A methionine sits at the centre of this site, on a helix of the target, and three separate side chains of the starting binder touched it. The target was a phage protein from Lactobacillaceae, possibly a single domain of it, and the binder was a nanobody of 119 residues. Nothing was measured in a laboratory: the structures were computed, and each effect was called from a structure prediction model's rating of the interface.

Target sequence: MSDDELLLILKTNLGISSTTRDTYLKPLLKSTRDELVNQKGIPVDDVTSEMFLVDLTAFRYRNRGEGVMPRNLAYRLHNLMIHRQGEQSRAASTDGGGD
Starting binder sequence: EVQLLESGGGLVQPGGSLRLSCAASGRYFMAYTLAWFRQAPGKERELVSEIKISGSTNYADSVKGRFTISRDNSKNTLYLQMNSLKPEDTAVYYCNARYKSRSSAIDYWGQGTLVTVSS

Residues were numbered sequentially along each chain. The methionine was the target's Met51, and around it lay helix residues including Leu8, Ile9, Val47, Glu50 and Asp55, with Asp45 and Asp46 in a neighbouring loop. The binder met this surface with its three variable loops, CDR1 to CDR3. In CDR1, Tyr28 lay against Met51 and hydrogen-bonded to Asp55 and Arg76, Met30 covered Ile9 and Thr12, and Ala31 touched Ile9 and Met51. In CDR2, Ile53 sat against Glu5, Leu8 and Ile9. In CDR3, Tyr99 reached Met1, Val47, Met51 and Glu50, while the side chains of Ser101 and Ser103 hydrogen-bonded to the backbone of Asp45. Each trial was compared with the best design so far, called the parent.

Trial 1 made the edit arginine 102 to serine, in CDR3. It was predicted to be tolerated, with no clear change, and the parent stayed as it was. Arg102 had only grazed the target's Met1 and Asp45, and Ser102 did the same. Tyr28 lost its hydrogen bond to Asp55 and Tyr99 its contact with Met51, while Ser103 settled against Asp45. With so little contact at stake, the small effect was probably to be expected.

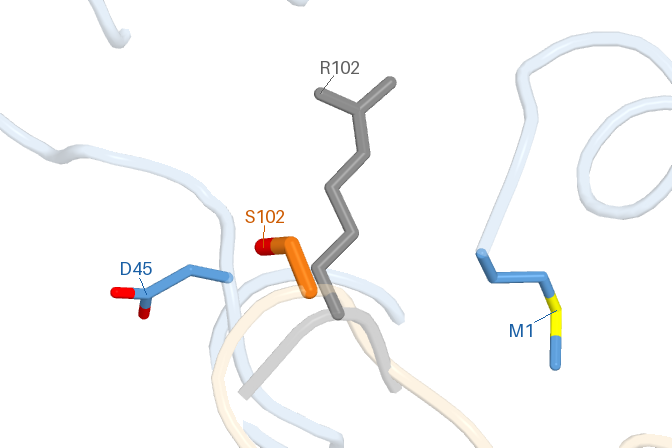
The edit arginine 102 to serine, with the old side chain in gray, the new one in orange and the target's Met1 and Asp45 in blue. Dashes in these pictures mark polar contacts in a single prediction; the text goes by what most predictions agree on, which may be fewer bonds.

Trial 2 made the edit arginine 102 to histidine. This too was predicted to be tolerated, and the parent was kept. His102 made the same slight contact with the target's Met1 and Asp45 as the arginine had, which fits a result without clear change.

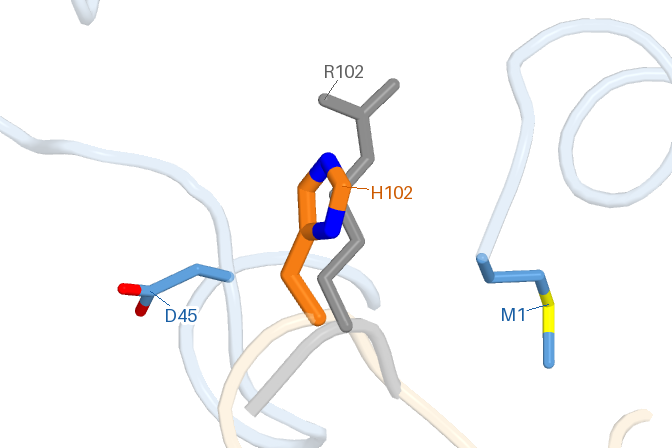
The edit arginine 102 to histidine, beside the target's Met1 and Asp45.

Trial 3 made the edit arginine 102 to glutamate. The reversal of charge was again predicted to be tolerated, and it was not carried forward. Glu102 had no lasting contact with the target, perhaps because its negative charge suited Asp45 poorly. The modelled pose shifted: Tyr28 lost its hydrogen bonds to Asp55 and Arg76 but gained Val47, Met30 left Thr12, and Tyr99 gained Asp46. The contacts do not show why so much movement cost so little.

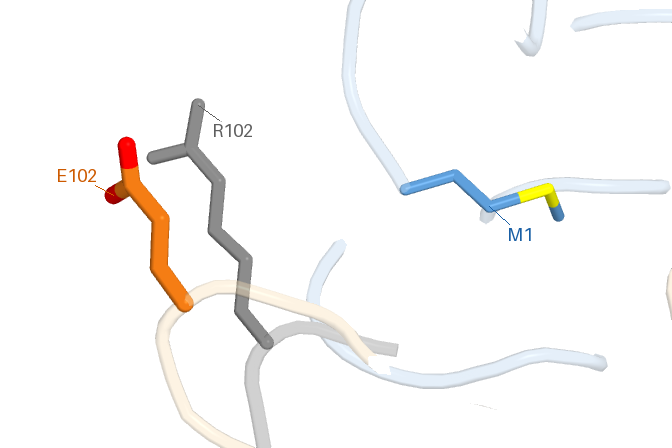
The edit arginine 102 to glutamate, beside the target's Met1.

Trial 4 made the edit tyrosine 28 to phenylalanine, in CDR1. Binding was predicted to be neither boosted nor diminished, and the parent remained. Phe28 gave up the hydrogen bonds to the target's Asp55 and Arg76, yet kept Met51 and added Val47. Met30 lost its contact with Thr12. The retained aromatic ring may have made up for the missing hydroxyl.

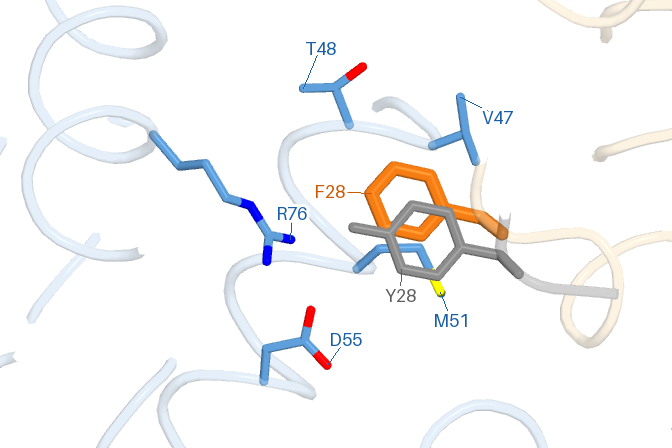
The edit tyrosine 28 to phenylalanine, among the target's Val47, Thr48, Met51, Asp55 and Arg76.

Trial 5 made the edit methionine 30 to tyrosine, also in CDR1. It was predicted to boost binding by a large margin, and the edited design became the parent. Met30 had covered the target's Ile9 and Thr12; Tyr30 kept both, and added contact and a hydrogen bond with Asn13. A side chain both aromatic and polar plausibly suited this mixed patch better. In CDR3, Arg102 and Ser103 also moved against Asp45, and Ser103 gained a hydrogen bond to it.

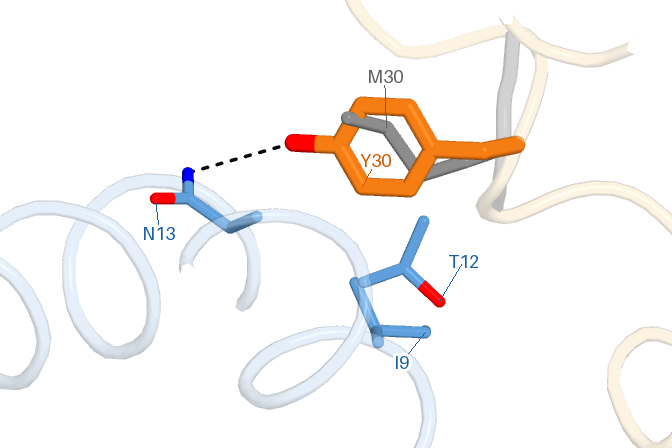
The edit methionine 30 to tyrosine, beside the target's Ile9, Thr12 and Asn13.

Trial 6 made the edit alanine 31 to tryptophan, next to the new tyrosine. It was predicted to be plainly damaging, so the parent kept its alanine. Ala31 had touched the target's Ile9 and Met51, whereas Trp31 spread over Met1, Leu6, Ile9, Glu50, Met51 and Val54. Meanwhile Tyr28 lost its packing against Asp55, Ile53 lost Leu8 and Tyr99 lost Met51. The bulky ring may have displaced its neighbours.

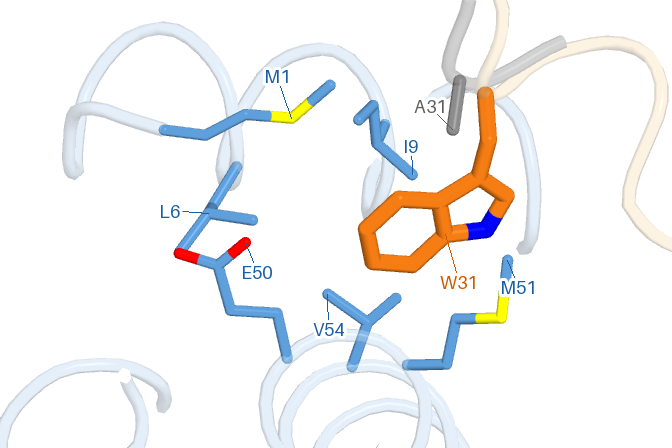
The edit alanine 31 to tryptophan in the Tyr30 parent, among the target's Met1, Leu6, Ile9, Glu50, Met51 and Val54.

Trial 7 made the edit tyrosine 28 to leucine. It was predicted to be strongly damaging and was dropped. Leu28 still touched the target's Met51 but lost Asp55 and both hydrogen bonds, and Ser103 and Ser104 in CDR3 lost contacts with Asp45, Asp46 and Val47. Phenylalanine had lost the same hydrogen bonds without clear harm in the earlier parent, so the missing aromatic ring is the likelier cause.

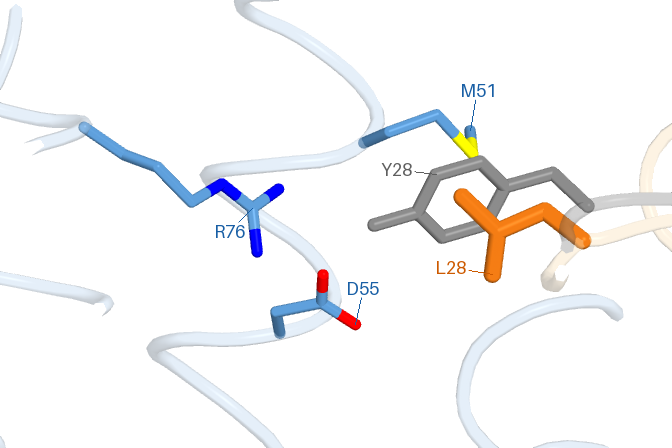
The edit tyrosine 28 to leucine, beside the target's Met51, Asp55 and Arg76.

Trial 8 combined two edits, serine 54 to tryptophan in CDR2 and serine 103 to arginine in CDR3. The pair was predicted to be tolerated, and neither edit was carried forward. Ser54 had only brushed the target's Leu8, while Trp54 covered Glu5 and Leu8. Arg103 lost the serine side chain's hydrogen bonds to Asp45 and formed a salt bridge, a pairing of opposite charges, with Glu87, though it lay near the like-charged Arg84. Gains and losses may have offset one another.

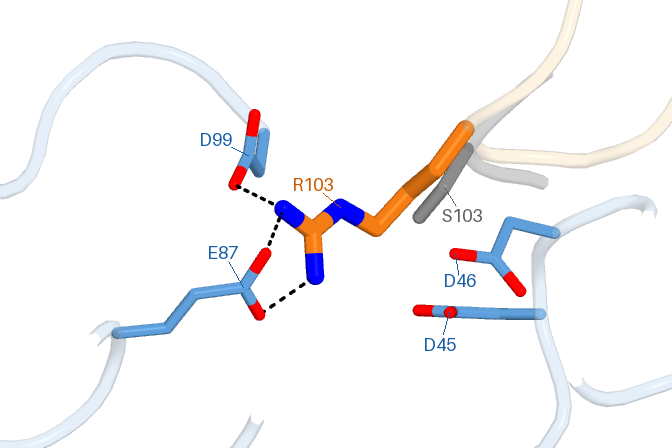
The edit serine 103 to arginine, among the target's Asp45, Asp46, Glu87 and Asp99.

Trial 9 made the edit isoleucine 106 to leucine, near the end of CDR3. It was predicted to be plainly advantageous, and Leu106 entered the parent. Both side chains lay against the target's Val47, and no other contact changed. The contacts therefore do not explain the gain.

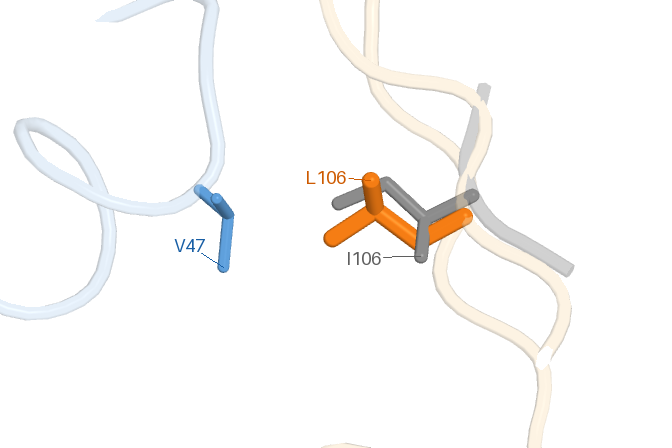
The edit isoleucine 106 to leucine, beside the target's Val47.

Trial 10 made the edit alanine 31 to tryptophan again, now in the parent carrying Leu106. It was predicted to diminish binding strongly, and Ala31 stayed. Trp31 covered the same six target residues as before, from Met1 to Val54, and Tyr28, Ile53 and Tyr99 lost the same contacts. Wider coverage by one side chain evidently did not guarantee a better prediction.

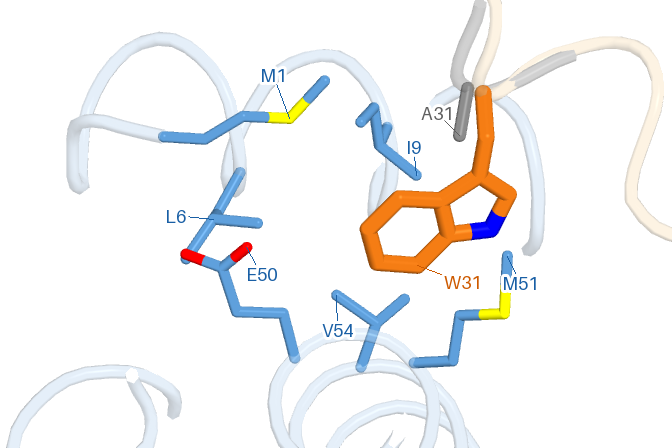
The edit alanine 31 to tryptophan in the Leu106 parent, among the target's Met1, Leu6, Ile9, Glu50, Met51 and Val54.

Trial 11 made the edit arginine 102 to lysine. It was predicted to be tolerated, and the arginine was retained. Either residue lay against the target's Asp45 and joined it through a backbone-to-backbone hydrogen bond. The shared positive charge probably made the two interchangeable here.

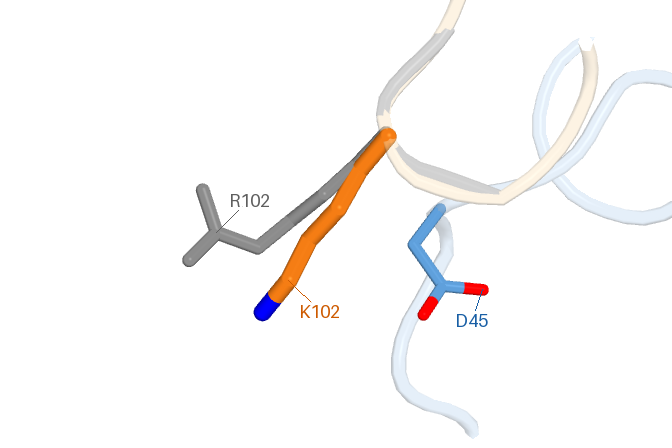
The edit arginine 102 to lysine, beside the target's Asp45.

Trial 12 combined two edits, tyrosine 28 to tryptophan and serine 54 to aspartate. Together they were predicted to be plainly damaging, and the parent was unchanged. Trp28 lay against the target's Val47 and Met51 but lost Asp55 and the hydrogen bonds to Asp55 and Arg76. Asp54, like the serine, only grazed Leu8. The harm cannot be assigned to either edit, though lost polar contacts at position 28 may have contributed.

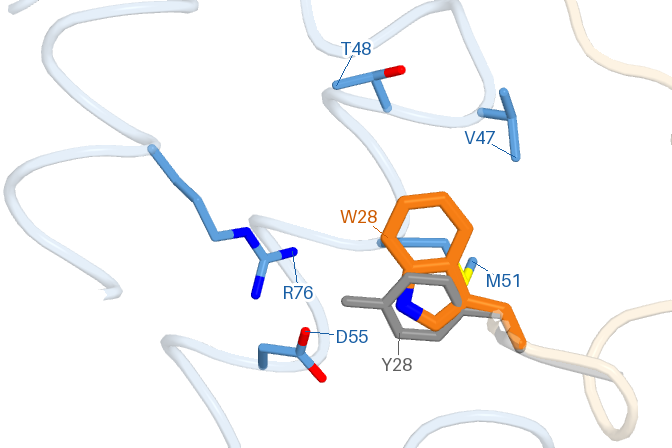
The edit tyrosine 28 to tryptophan, among the target's Val47, Thr48, Met51, Asp55 and Arg76.

Trial 13 combined two edits, alanine 31 to tryptophan and serine 103 to lysine. The pair was predicted to be plainly advantageous, and both entered the parent. Trp31 made the same contacts, and cost its neighbours the same ones, as in trial 10. The difference from that trial was Lys103, which kept its backbone hydrogen bond to the target's Asp45 and added a salt bridge to it, despite lying near Arg84. That opposite-charge pairing may have helped the tryptophan to be accommodated; lysine 103 without it was not tried.

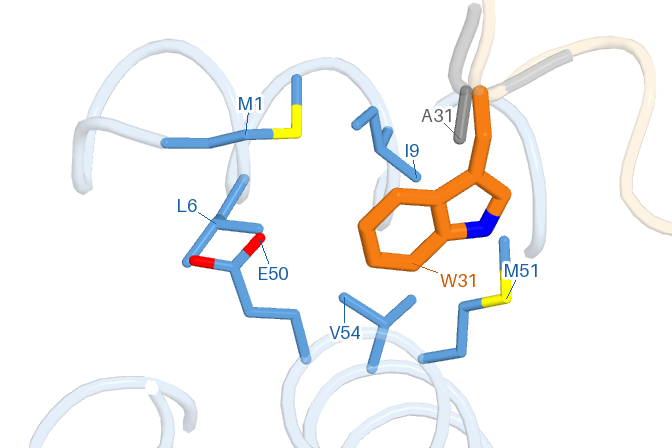
The edit alanine 31 to tryptophan, made together with serine 103 to lysine, among the target's Met1, Leu6, Ile9, Glu50, Met51 and Val54.

Trial 14 made the edit serine 101 to asparagine, in CDR3. It was predicted to be strongly damaging, and the parent kept Ser101. Asn101 retained the hydrogen bond to the backbone of the target's Asp45 and even gained contacts with Asp46 and Glu50. However, Lys103 lost its backbone hydrogen bond to Asp45, Arg102 its contact there, and Ser104 its contact with Asp46. The larger side chain may have disturbed the loop.

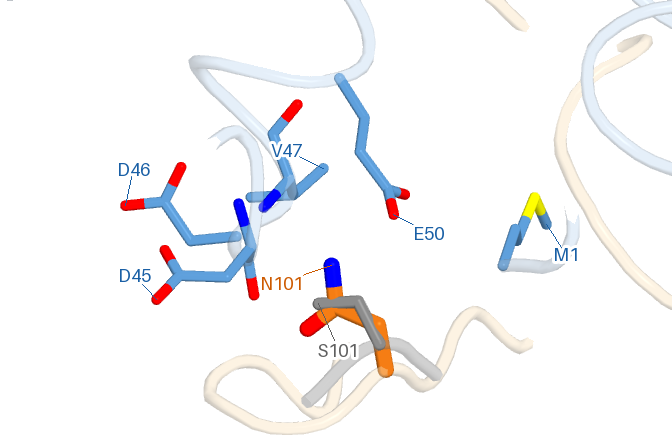
The edit serine 101 to asparagine, among the target's Met1, Asp45, Asp46, Val47 and Glu50.

Trial 15 made the edit serine 101 to lysine. Binding was predicted to be strongly diminished, and the serine stayed. Lys101 lost the hydrogen bond to the backbone of the target's Asp45 and lay against Met1 instead. Lys103 again lost its backbone hydrogen bond, and both it and Ser104 left Asp46. As with asparagine, greater size is a plausible reason.

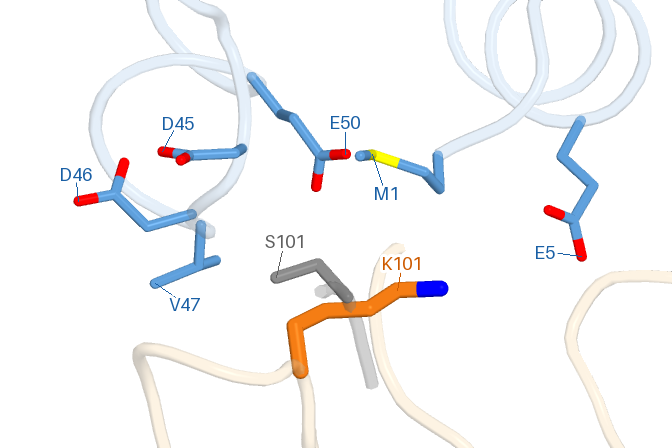
The edit serine 101 to lysine, among the target's Met1, Glu5, Asp45, Asp46, Val47 and Glu50.

Trial 16 made the edit lysine 103 to arginine. It was predicted to be tolerated, and the parent kept its lysine. Arg103 exchanged the salt bridge with the target's Asp45 for one with Glu87, while its backbone hydrogen bond to Asp45 remained. Either positive side chain found an acidic partner, which may be why little changed.

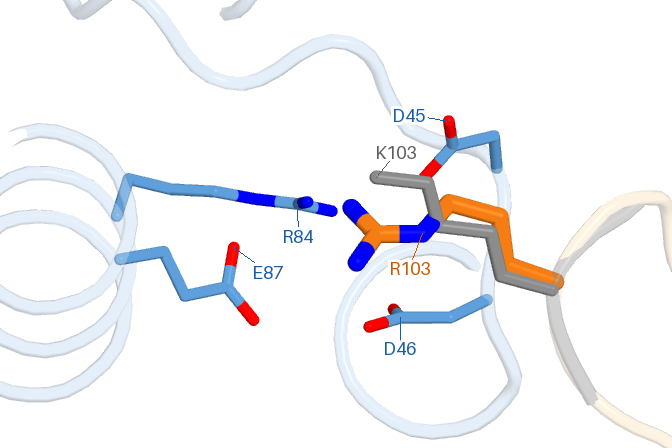
The edit lysine 103 to arginine, among the target's Asp45, Asp46, Arg84 and Glu87.

Trial 17 made the edit serine 54 to threonine, in CDR2. This was predicted to be tolerated, without replacing the parent. Thr54 rested against the target's Leu8, which Ser54 had only brushed. The extra contact was probably too small to matter.

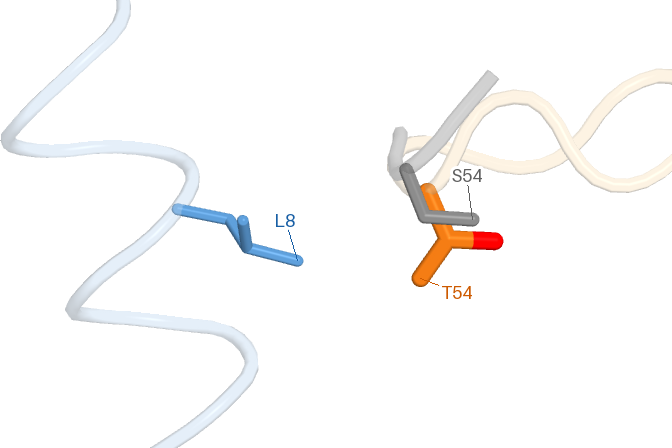
The edit serine 54 to threonine, beside the target's Leu8.

Trial 18 combined two edits, tyrosine 30 to histidine and isoleucine 53 to methionine. The pair was predicted to be strongly damaging and was not adopted. His30 kept the target's Thr12 and a hydrogen bond to Asn13 but lost Ile9; Met53 exchanged Glu5 for Met1. Trp31 also left Met1, and Arg102 lost a salt bridge with Asp45. Poorer cover of Ile9 by the smaller, more polar histidine may have contributed, but the two edits were not separated.

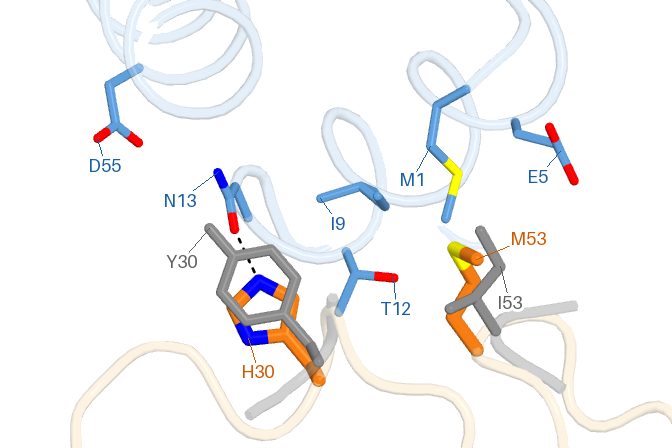
The edits tyrosine 30 to histidine and isoleucine 53 to methionine, among the target's Met1, Glu5, Ile9, Thr12, Asn13 and Asp55.

Trial 19 combined two edits, tyrosine 28 to glycine and tyrosine 99 to leucine. Together they were predicted to be strongly damaging, and the parent stood. Gly28 made no lasting contact with the target, and Leu99 kept Val47 but lost Met1 and the hydrogen bonds to Glu50 and to the backbone of Val47. Losing two aromatic, hydrogen-bonding side chains at once is a likely reason, though their shares are unknown.

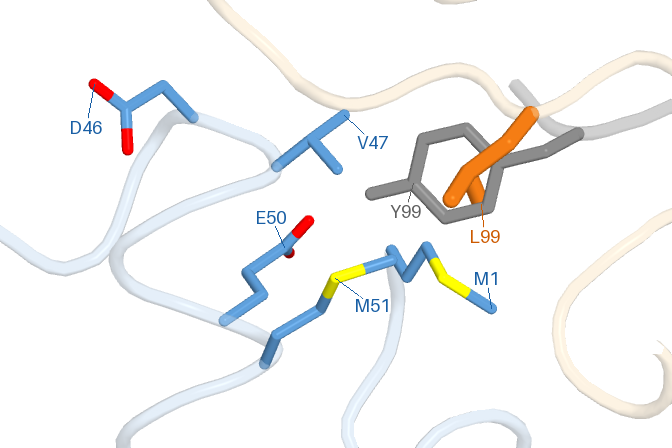
The edit tyrosine 99 to leucine, among the target's Met1, Asp46, Val47, Glu50 and Met51.

The overall best was the design from trial 13, which carried Tyr30, Trp31, Lys103 and Leu106. It was predicted to be far better than the starting binder, with a confidently modelled interface.

Final binder sequence: EVQLLESGGGLVQPGGSLRLSCAASGRYFYWYTLAWFRQAPGKERELVSEIKISGSTNYADSVKGRFTISRDNSKNTLYLQMNSLKPEDTAVYYCNARYKSRKSALDYWGQGTLVTVSS

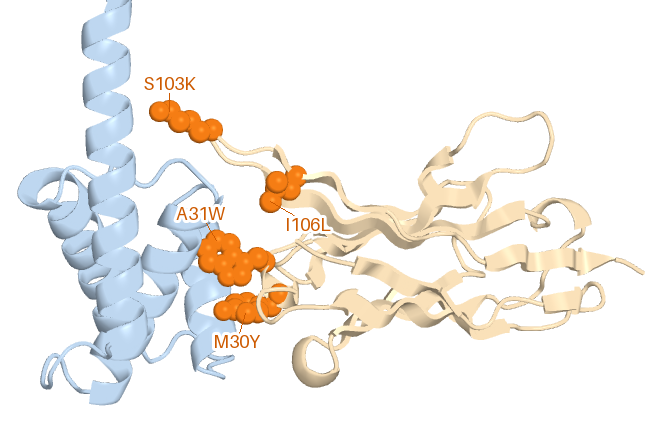
The whole final complex, with the target in pale blue, the binder in pale orange and the side chains that differ from the start as orange spheres.

For this target, the predictions favored a binder with aromatic side chains in CDR1 and a compact, positively charged CDR3. At position 28, against Met51, they favored tyrosine, with phenylalanine tolerated in the starting design and leucine strongly disfavored; tryptophan and glycine failed only in company with other edits. At position 30, tyrosine suited Ile9, Thr12 and Asn13 better than methionine did. Tryptophan 31 was favored only alongside lysine 103, and was damaging twice without it.

In CDR3, serine 101 was best left small, since asparagine and lysine were both strongly damaging. Position 102 accepted every residue tried, though glutamate was tried only in the starting design. At position 103, a positive side chain near Asp45 and Glu87 was favored once tryptophan 31 was present, with lysine and arginine about equal. Leucine was preferred to isoleucine at position 106, against Val47, for reasons the contacts do not reveal. Tyrosine 99 and isoleucine 53 are probably worth keeping, but each was changed only alongside another edit. Position 54 mattered little when threonine replaced serine. What the predictions advised against was losing the aromatic ring at position 28, enlarging residue 101, and adding bulk at position 31 without the positive charge at 103.